The target is a DUF3173 domain-containing protein from Flavobacteriales. The binding site combines a short strand near its N-terminus, the following loop and helix, and a second stretch where a helix ends in an aromatic loop. The binder is a nanobody, numbered sequentially along its chain rather than by an antibody scheme. Nothing here is measured: every structure and effect is a computed prediction.

Target sequence: MKKTNTYEPIDREIVKQMSIDIQAYLVENNLERVKTKDLMPFLIEKGYFPHDRKKGYPLRQILNDLERSEELSLLPQASPEKLEVEREKDKSKKISTYWYFNPVK

Starting binder: EVQLVESGGGLVQPGGSLRLSCAASDYSISGYAMGWYRQAPGKGREFVAAISNFGFTIYADSVKGRFTISRDNSKNTVYLQMNSLRAEDTAVYYCAAAKDLTFQERYWGQGTQVTVSS

The two are predicted to dock like this:
Amino acid sequence: MKKTNTYEPIDREIVKQMSIDIQAYLVENNLERVKTKDLMPFLIEKGYFPHDRKKGYPLRQILNDLERSEELSLLPQASPEKLEVEREKDKSKKISTYWYFNPVK
Amino acid sequence: EVQLVESGGGLVQPGGSLRLSCAASDYSISGYAMGWYRQAPGKGREFVAAISNFGFTIYADSVKGRFTISRDNSKNTVYLQMNSLRAEDTAVYYCAAAKDLTFQERYWGQGTQVTVSS
Repeated sequence: MKKTNTYEPIDREIVKQMSIDIQAYLVENNLERVKTKDLMPFLIEKGYFPHDRKKGYPLRQILNDLERSEELSLLPQASPEKLEVEREKDKSKKISTYWYFNPVK
Repeated sequence: EVQLVESGGGLVQPGGSLRLSCAASDYSISGYAMGWYRQAPGKGREFVAAISNFGFTIYADSVKGRFTISRDNSKNTVYLQMNSLRAEDTAVYYCAAAKDLTFQERYWGQGTQVTVSS
């Protein structure tokens, strides 16, 4: 048996279940516009991640992968908001993505 | 190094049942998410089922209601009970272990053949 040295994309069936679980969580708690860091305790309880780091980074990695593969529709609760921000040290500008979760109608 | 050994495959008629087992060695599965994938000839490997270390389960749509994943941490083993088997379930079934249910980094078993044919 061999461990692969590369990470694999999350399987679509798993993302579909994550969407179902997130939807139920948001609706049951009457939540809107939830940040990735605030979903992490719930997702850890379900077993999707073993722990959090960098305030929601594991979930942001999934979201970025889905966006790059044009599969963000599998997780319709998530919406990116892109903002241009200025780096303090060198005054350069970059686009930062912030993710927010809302129940779907 | 995690070693996963599948067993329980074989030839079965449509409508029949099989129970696959996956025994792990060198590591306890109690800290791992466990899963089953399958690969039919000429096709990619596809997700079948997963179970977290807390017992939460996920199933592919094609197997919901027919397959049941379970784990017995005291025997360091994960199972796949396959009922109401169909010809399209014919594949090599692979056990997988991962740190979490995303299965983005995984350890594979060698596979066991399941053939559903009349």

At the outset, the binder's CDR3 runs from the target's Gly47–Pro50 loop to its Tyr7 and Glu8. CDR2 rests on target Ile14, Gln17, Lys46 and Tyr48, while framework Tyr37 and Phe47 meet target Asp11. All changes are in the binder, and each variant is compared with the parent sequence, meaning the best design so far.

Is binding predicted to be tighter or looser after p.Phe56Asn and p.Arg106Lys? Tighter. In CDR2, Phe56 lies against the target's Gln17, Lys46 and Tyr48, whereas Asn56 hydrogen-bonds to the Lys46 backbone. In CDR3, Lys106 keeps arginine's salt bridge to target Glu8, drops the one to Asp11 and adds a backbone bond with Thr4. Either new bond may help, and both changes enter the parent sequence.

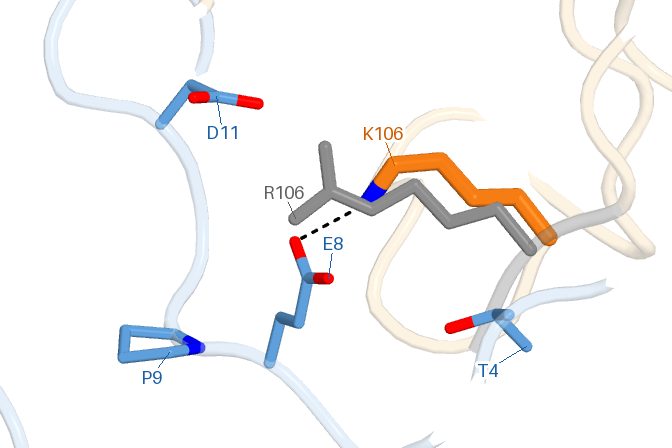
The p.Arg106Lys change beside target Thr4, Glu8 and Asp11, with the old side chain gray, the new one orange and the target blue. Dashes in these pictures mark polar contacts in a single prediction; the text goes by what most predictions agree on, which may be fewer bonds.

Would swapping the parent sequence for the p.Leu101Gly and p.Gln104Glu variant improve predicted binding? No, it is a large setback. In the parent, Leu101 touches the target's Gly47 and Tyr48, and Gln104 hydrogen-bonds to its Tyr7 and Glu8. The variant has no reliable docked structure. Glycine may loosen CDR3, and glutamate would bring a like charge near Glu8.

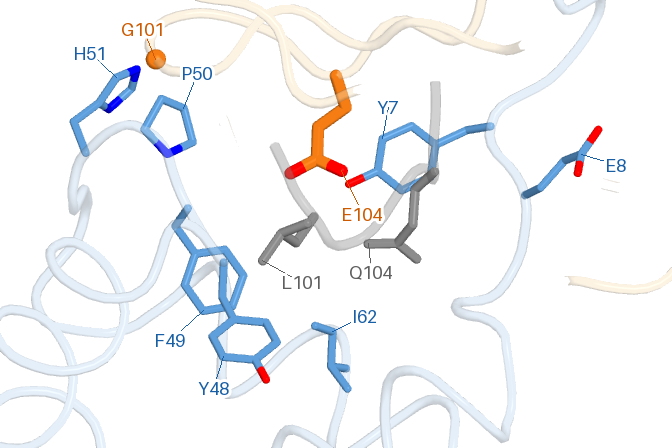
The p.Leu101Gly and p.Gln104Glu changes, overlaid on the parent pose near target Tyr7, Glu8 and Tyr48.

True or false: p.Asp100Glu with p.Tyr107Pro is expected to favor binding. False; the pair strongly disfavors it. The parent's Asp100 sits against target Tyr48, Phe49 and Pro50, and its Tyr107 against Lys3. No dependable pose emerges, so explanations are tentative: glutamate may crowd the target loop, or proline may distort the end of CDR3.

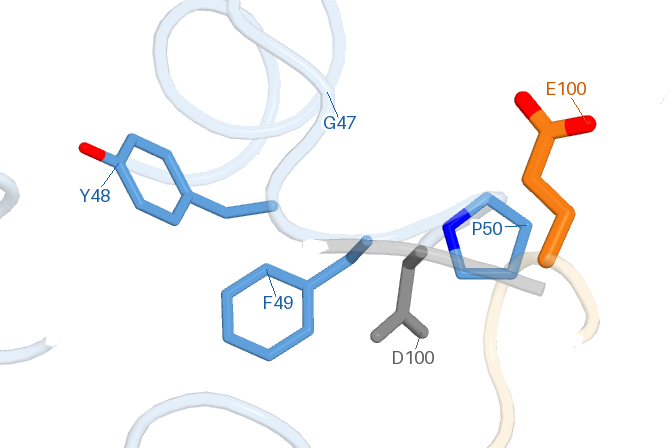
The p.Asp100Glu change, overlaid on the parent pose beside target Gly47 to Pro50.

Is there any predicted benefit from p.Gln104Tyr and p.Tyr107His? None; they are a serious liability. Tyr104 reaches the target's Ile62 and Asp65 and still touches Ile10, but gives up glutamine's bonds to Tyr7 and Glu8. His107 loses the contact with target Lys3. The new contacts seem a poor exchange for a hold on the N-terminal segment.

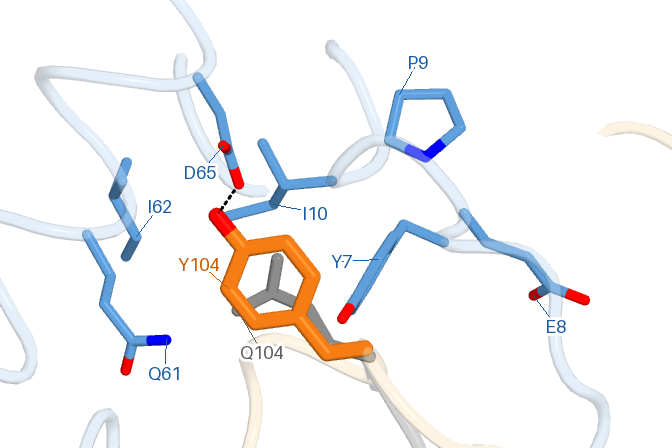
The p.Gln104Tyr change among target Tyr7, Glu8, Ile10, Ile62 and Asp65.

Do p.Asp100Gly and p.Lys106Arg favor or disfavor modelled binding? They disfavor it heavily. Glycine removes the side chain facing target Tyr48 to Pro50, and arginine replaces the lysine that engages Thr4 and Glu8. The variant cannot be placed with confidence, so contacts cannot show which change matters.

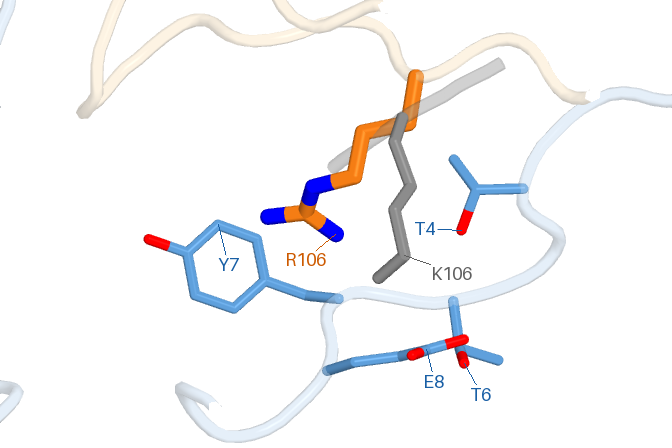
The p.Lys106Arg change, overlaid on the parent pose near target Thr4 and Glu8.

Do p.Leu101Thr and p.Phe103Ser affect predicted binding? They seem to: it weakens. Thr101 keeps the backbone bond to target Gly47, adds another hydrogen bond there and touches Ile14, but loses leucine's packing on Gly47 and Tyr48. Ser103 gives up phenylalanine's contact with Ile14. The binder's Asn56 bond and Lys106 salt bridge also vanish, suggesting a shift beyond the changed positions.

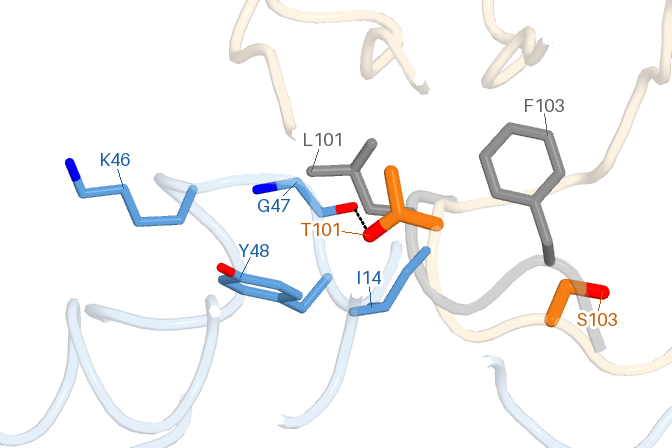
The p.Leu101Thr and p.Phe103Ser changes near target Ile14, Gly47 and Tyr48.

Should we expect tighter or looser binding after p.Leu101Ile and p.Gln104Tyr? Much looser. Ile101 still touches target Tyr48 but loses the backbone bond to Gly47, perhaps because it branches close to the main chain. Tyr104 retains Tyr7 packing and the backbone pairing with target Glu8, but lacks glutamine's side-chain hydrogen bonds.

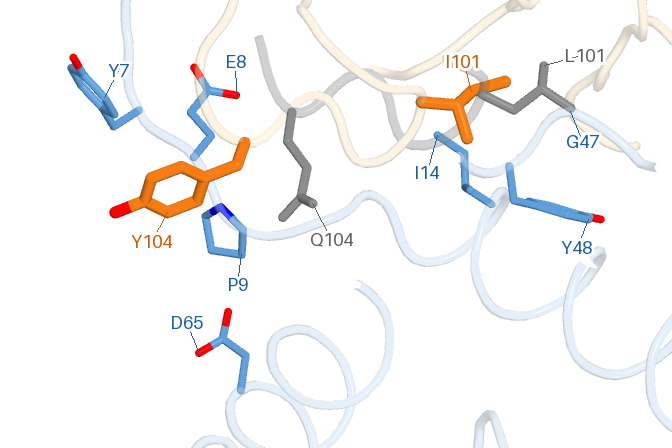
The p.Leu101Ile and p.Gln104Tyr changes near target Tyr7, Glu8, Gly47 and Tyr48.

Would the p.Thr102Ala and p.Gln104Ala variant improve on the parent sequence? No, the prediction is a major setback. Ala102 keeps target Phe49 and gains a backbone bond with Tyr48, while Ala104 still pairs with the Glu8 backbone. Both lose contact with target Ile10, and glutamine's side-chain bonds disappear. Backbone pairing alone appears insufficient.

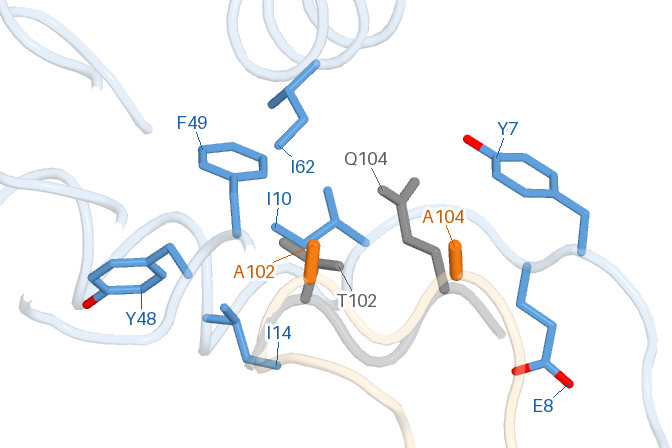
The p.Thr102Ala and p.Gln104Ala changes near target Glu8, Ile10, Tyr48 and Phe49.

True or false: p.Gln104Asn with p.Lys106Arg would favor computed binding. False; they disfavor it sharply. The shorter Asn104 preserves the bonds to the target's Glu8 backbone but loses the Tyr7 hydrogen bond and Ile10 contact. Arg106 keeps the bond with target Thr4 and touches Glu8 without a salt bridge. Even conservative changes may spoil the geometry here.

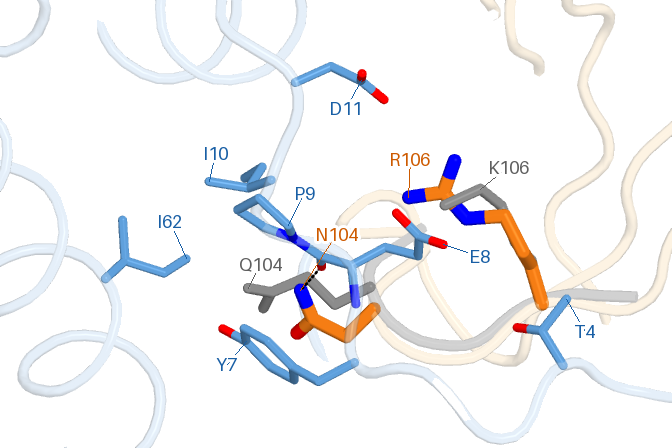
The p.Gln104Asn and p.Lys106Arg changes near target Thr4, Tyr7, Glu8 and Ile10.

Does any predicted benefit come from p.Gln104Leu and p.Lys106Ser? No, they are a liability. Leu104 keeps only the packing on target Ile10. Ser106, short and uncharged, loses the Glu8 salt bridge and Thr4 bond and merely grazes the target's Lys3 to Asn5. Losing these polar anchors is a likely cost.

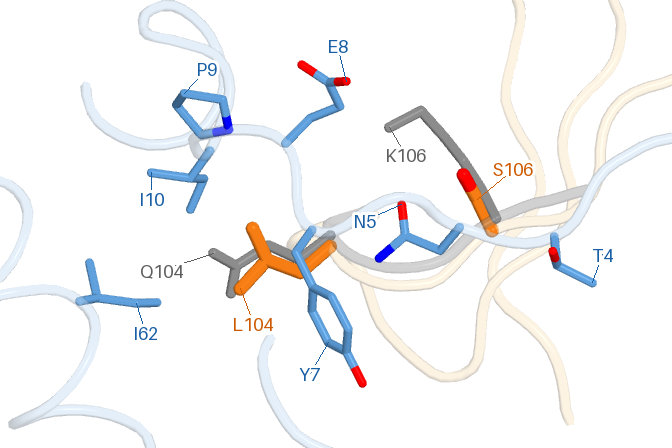
The p.Gln104Leu and p.Lys106Ser changes near target Thr4, Asn5, Glu8 and Ile10.

Are p.Asn56Leu and p.Tyr107Phe expected to favor or disfavor binding? They disfavor it. Leu56 cannot make asparagine's hydrogen bond to the target's Lys46 backbone and only brushes the surface. Phe107 meets target Lys3 just as tyrosine does, which points to position 56 without proving it responsible.

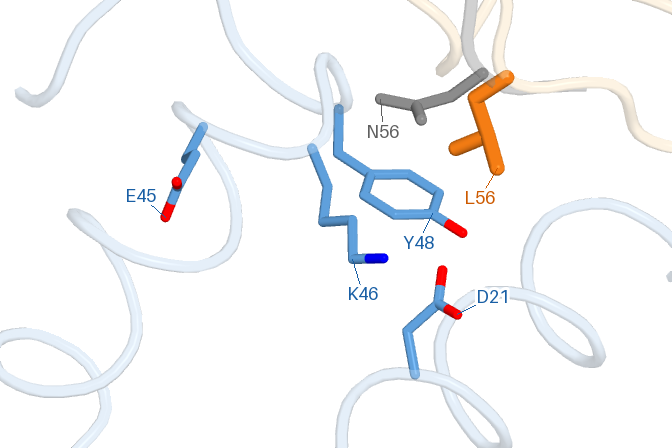
The p.Asn56Leu change near target Asp21, Lys46 and Tyr48.

Do p.Tyr59Leu and p.Leu101Phe alter modelled binding? Apparently so: it weakens. In CDR2, Leu59 loses tyrosine's faint contact with target Glu13. Phe101 bonds to the backbones of target Gly47 and Tyr48, but the binder's Ile58 slips off Tyr48 and its Asp100 off Phe49. The larger ring may displace its neighbors.

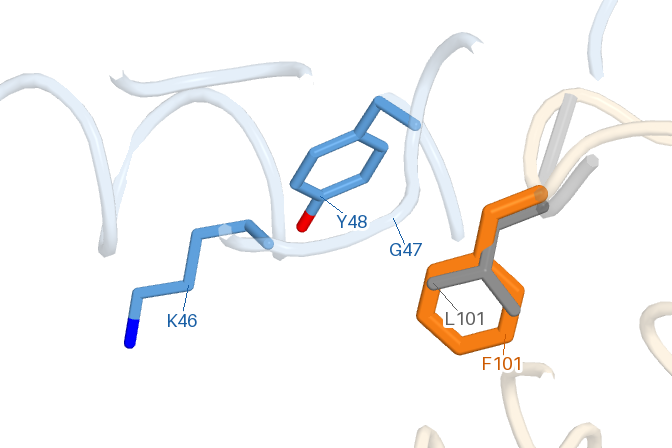
The p.Leu101Phe change beside target Lys46, Gly47 and Tyr48.

Is the prediction tighter or looser after p.Phe54Ile and p.Asn56Leu? Looser. In CDR2, Phe54 hardly reaches the target, whereas Ile54 settles on its Gly47. Leu56 now packs on target Lys46 and Tyr48, again without a hydrogen bond. Nonpolar packing seems an inadequate substitute at this helix end, where backbone carbonyls typically lack partners.

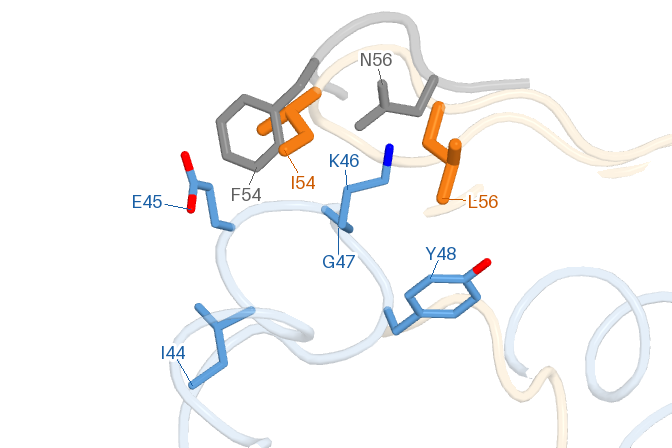
The p.Phe54Ile and p.Asn56Leu changes beside target Ile44 to Tyr48.

Would taking the p.Ile58Leu and p.Asp100Phe variant improve predicted binding? No, it is a severe setback. The parent's Ile58 fits against target Ile14, Gln17 and Tyr48, and its Asp100 lies close to Tyr48 through Pro50. Phenylalanine may be too bulky there, but without a trustworthy pose either change could be responsible.

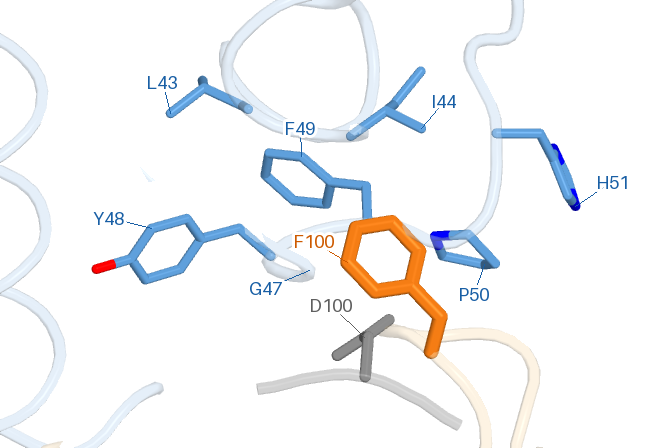
The p.Asp100Phe change, overlaid on the parent pose beside target Gly47 to His51.

True or false: p.Phe54Thr with p.Phe103Ser is predicted to favor binding. True. Thr54 replaces a marginal contact with a hydrogen bond to the target's Glu45 backbone. Ser103 leaves target Ile14, but the binder's Leu101 now touches it, and Thr102 pairs with the target's Tyr48 backbone. Ser103 also appears in an earlier, weaker variant, so its effect may depend on its neighbors. Both changes join the parent sequence.

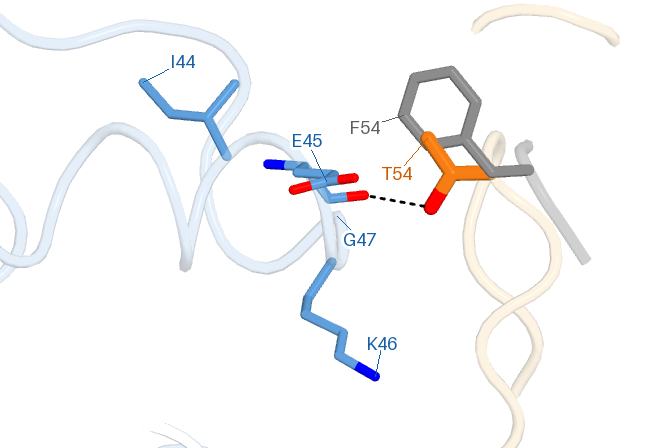
The p.Phe54Thr change beside target Ile44, Glu45, Lys46 and Gly47.

Is there any computed benefit from p.Ile58Val and p.Asp100Gly? Yes, a predicted benefit. Val58 keeps target Ile14 and Gln17, trading Tyr48 for Glu13. Gly100 only skims the target loop, but the binder's Lys99 now reaches Pro50 and its Leu101 bonds to the Tyr48 backbone. Framework Arg45 also gains a salt bridge to target Glu8. Smaller residues may let CDR3 settle, although Gly100 fares badly in the earlier variant with Arg106, so context matters. Both changes are carried forward.

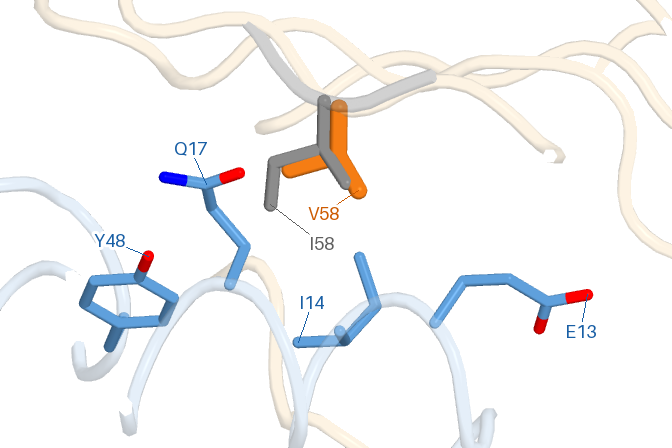
The p.Ile58Val change among target Glu13, Ile14, Gln17 and Tyr48.

Do p.Asn53Tyr and p.Glu105Tyr favor or disfavor predicted binding? They strongly disfavor it. In CDR2, Tyr53 turns a faint Gly47 contact into packing and bonds to the backbones of target Ile44 and Phe49. However, Tyr105 loses glutamate's hydrogen bonds to target Asn5 and Tyr7, and the binder's Gln104 loses its backbone pairing with Glu8. The damage along the strand probably outweighs the additions.

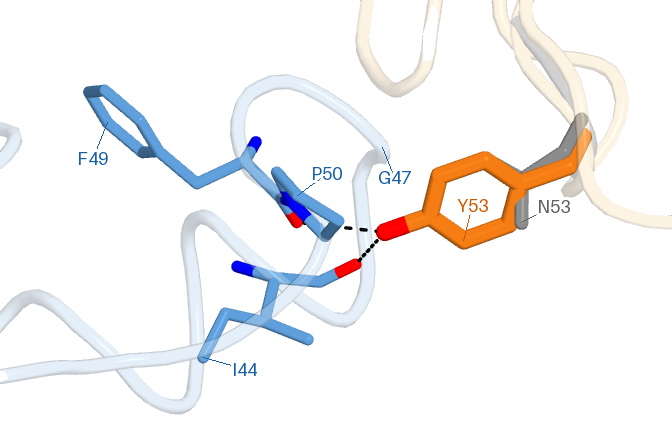
The p.Asn53Tyr change near target Ile44, Gly47, Phe49 and Pro50.

The best design overall carries p.Phe54Thr, p.Phe56Asn, p.Ile58Val, p.Asp100Gly, p.Phe103Ser and p.Arg106Lys. It has a confidently modelled interface and is predicted to bind far better than the start.

Final binder: EVQLVESGGGLVQPGGSLRLSCAASDYSISGYAMGWYRQAPGKGREFVAAISNTGNTVYADSVKGRFTISRDNSKNTVYLQMNSLRAEDTAVYYCAAAKGLTSQEKYWGQGTQVTVSS

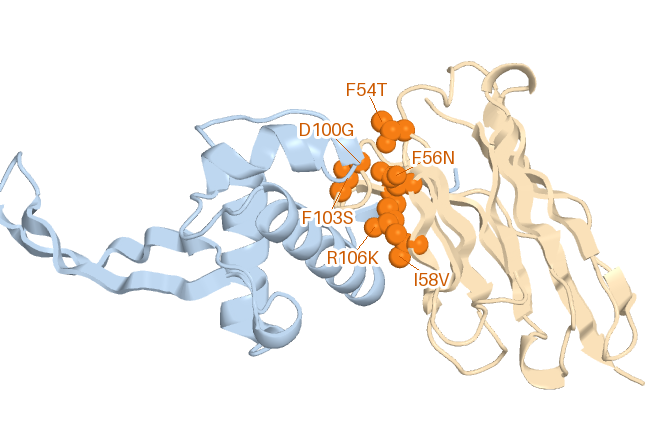
The whole final complex, with the target pale blue, the binder pale orange and side chains that differ from the start as orange spheres.

What does this target want from a binder? Because every variant pairs changes, preferences at single positions remain inferences. The predictions favor small polar side chains in CDR2, where Ser52, Thr54 and Asn56 bond to the backbone of target Glu45 and Lys46. They favor a compact nonpolar residue at binder position 58, against target Ile14 and Gln17. In CDR3, Leu101 and Thr102 pair with the target's Gly47–Tyr48 backbone and between them cover Ile10, Ile14 and Phe49, with small residues on either side.

Along the target's N-terminal segment, the predictions favor polar partners: Gln104 for Glu8, Glu105 for Asn5 and Tyr7, and Lys106, which in the final model bonds to Thr6 and bridges to Asp11. The binder's framework helps, with Tyr37 and Phe47 at target Asp11, Arg45 at Glu8 and Trp108 at Thr4 and Thr6. The predictions argue against replacing Leu101 or Gln104, enlarging position 100, putting leucine at 56, or adding aromatic contacts at the expense of hydrogen bonds along the target's strand.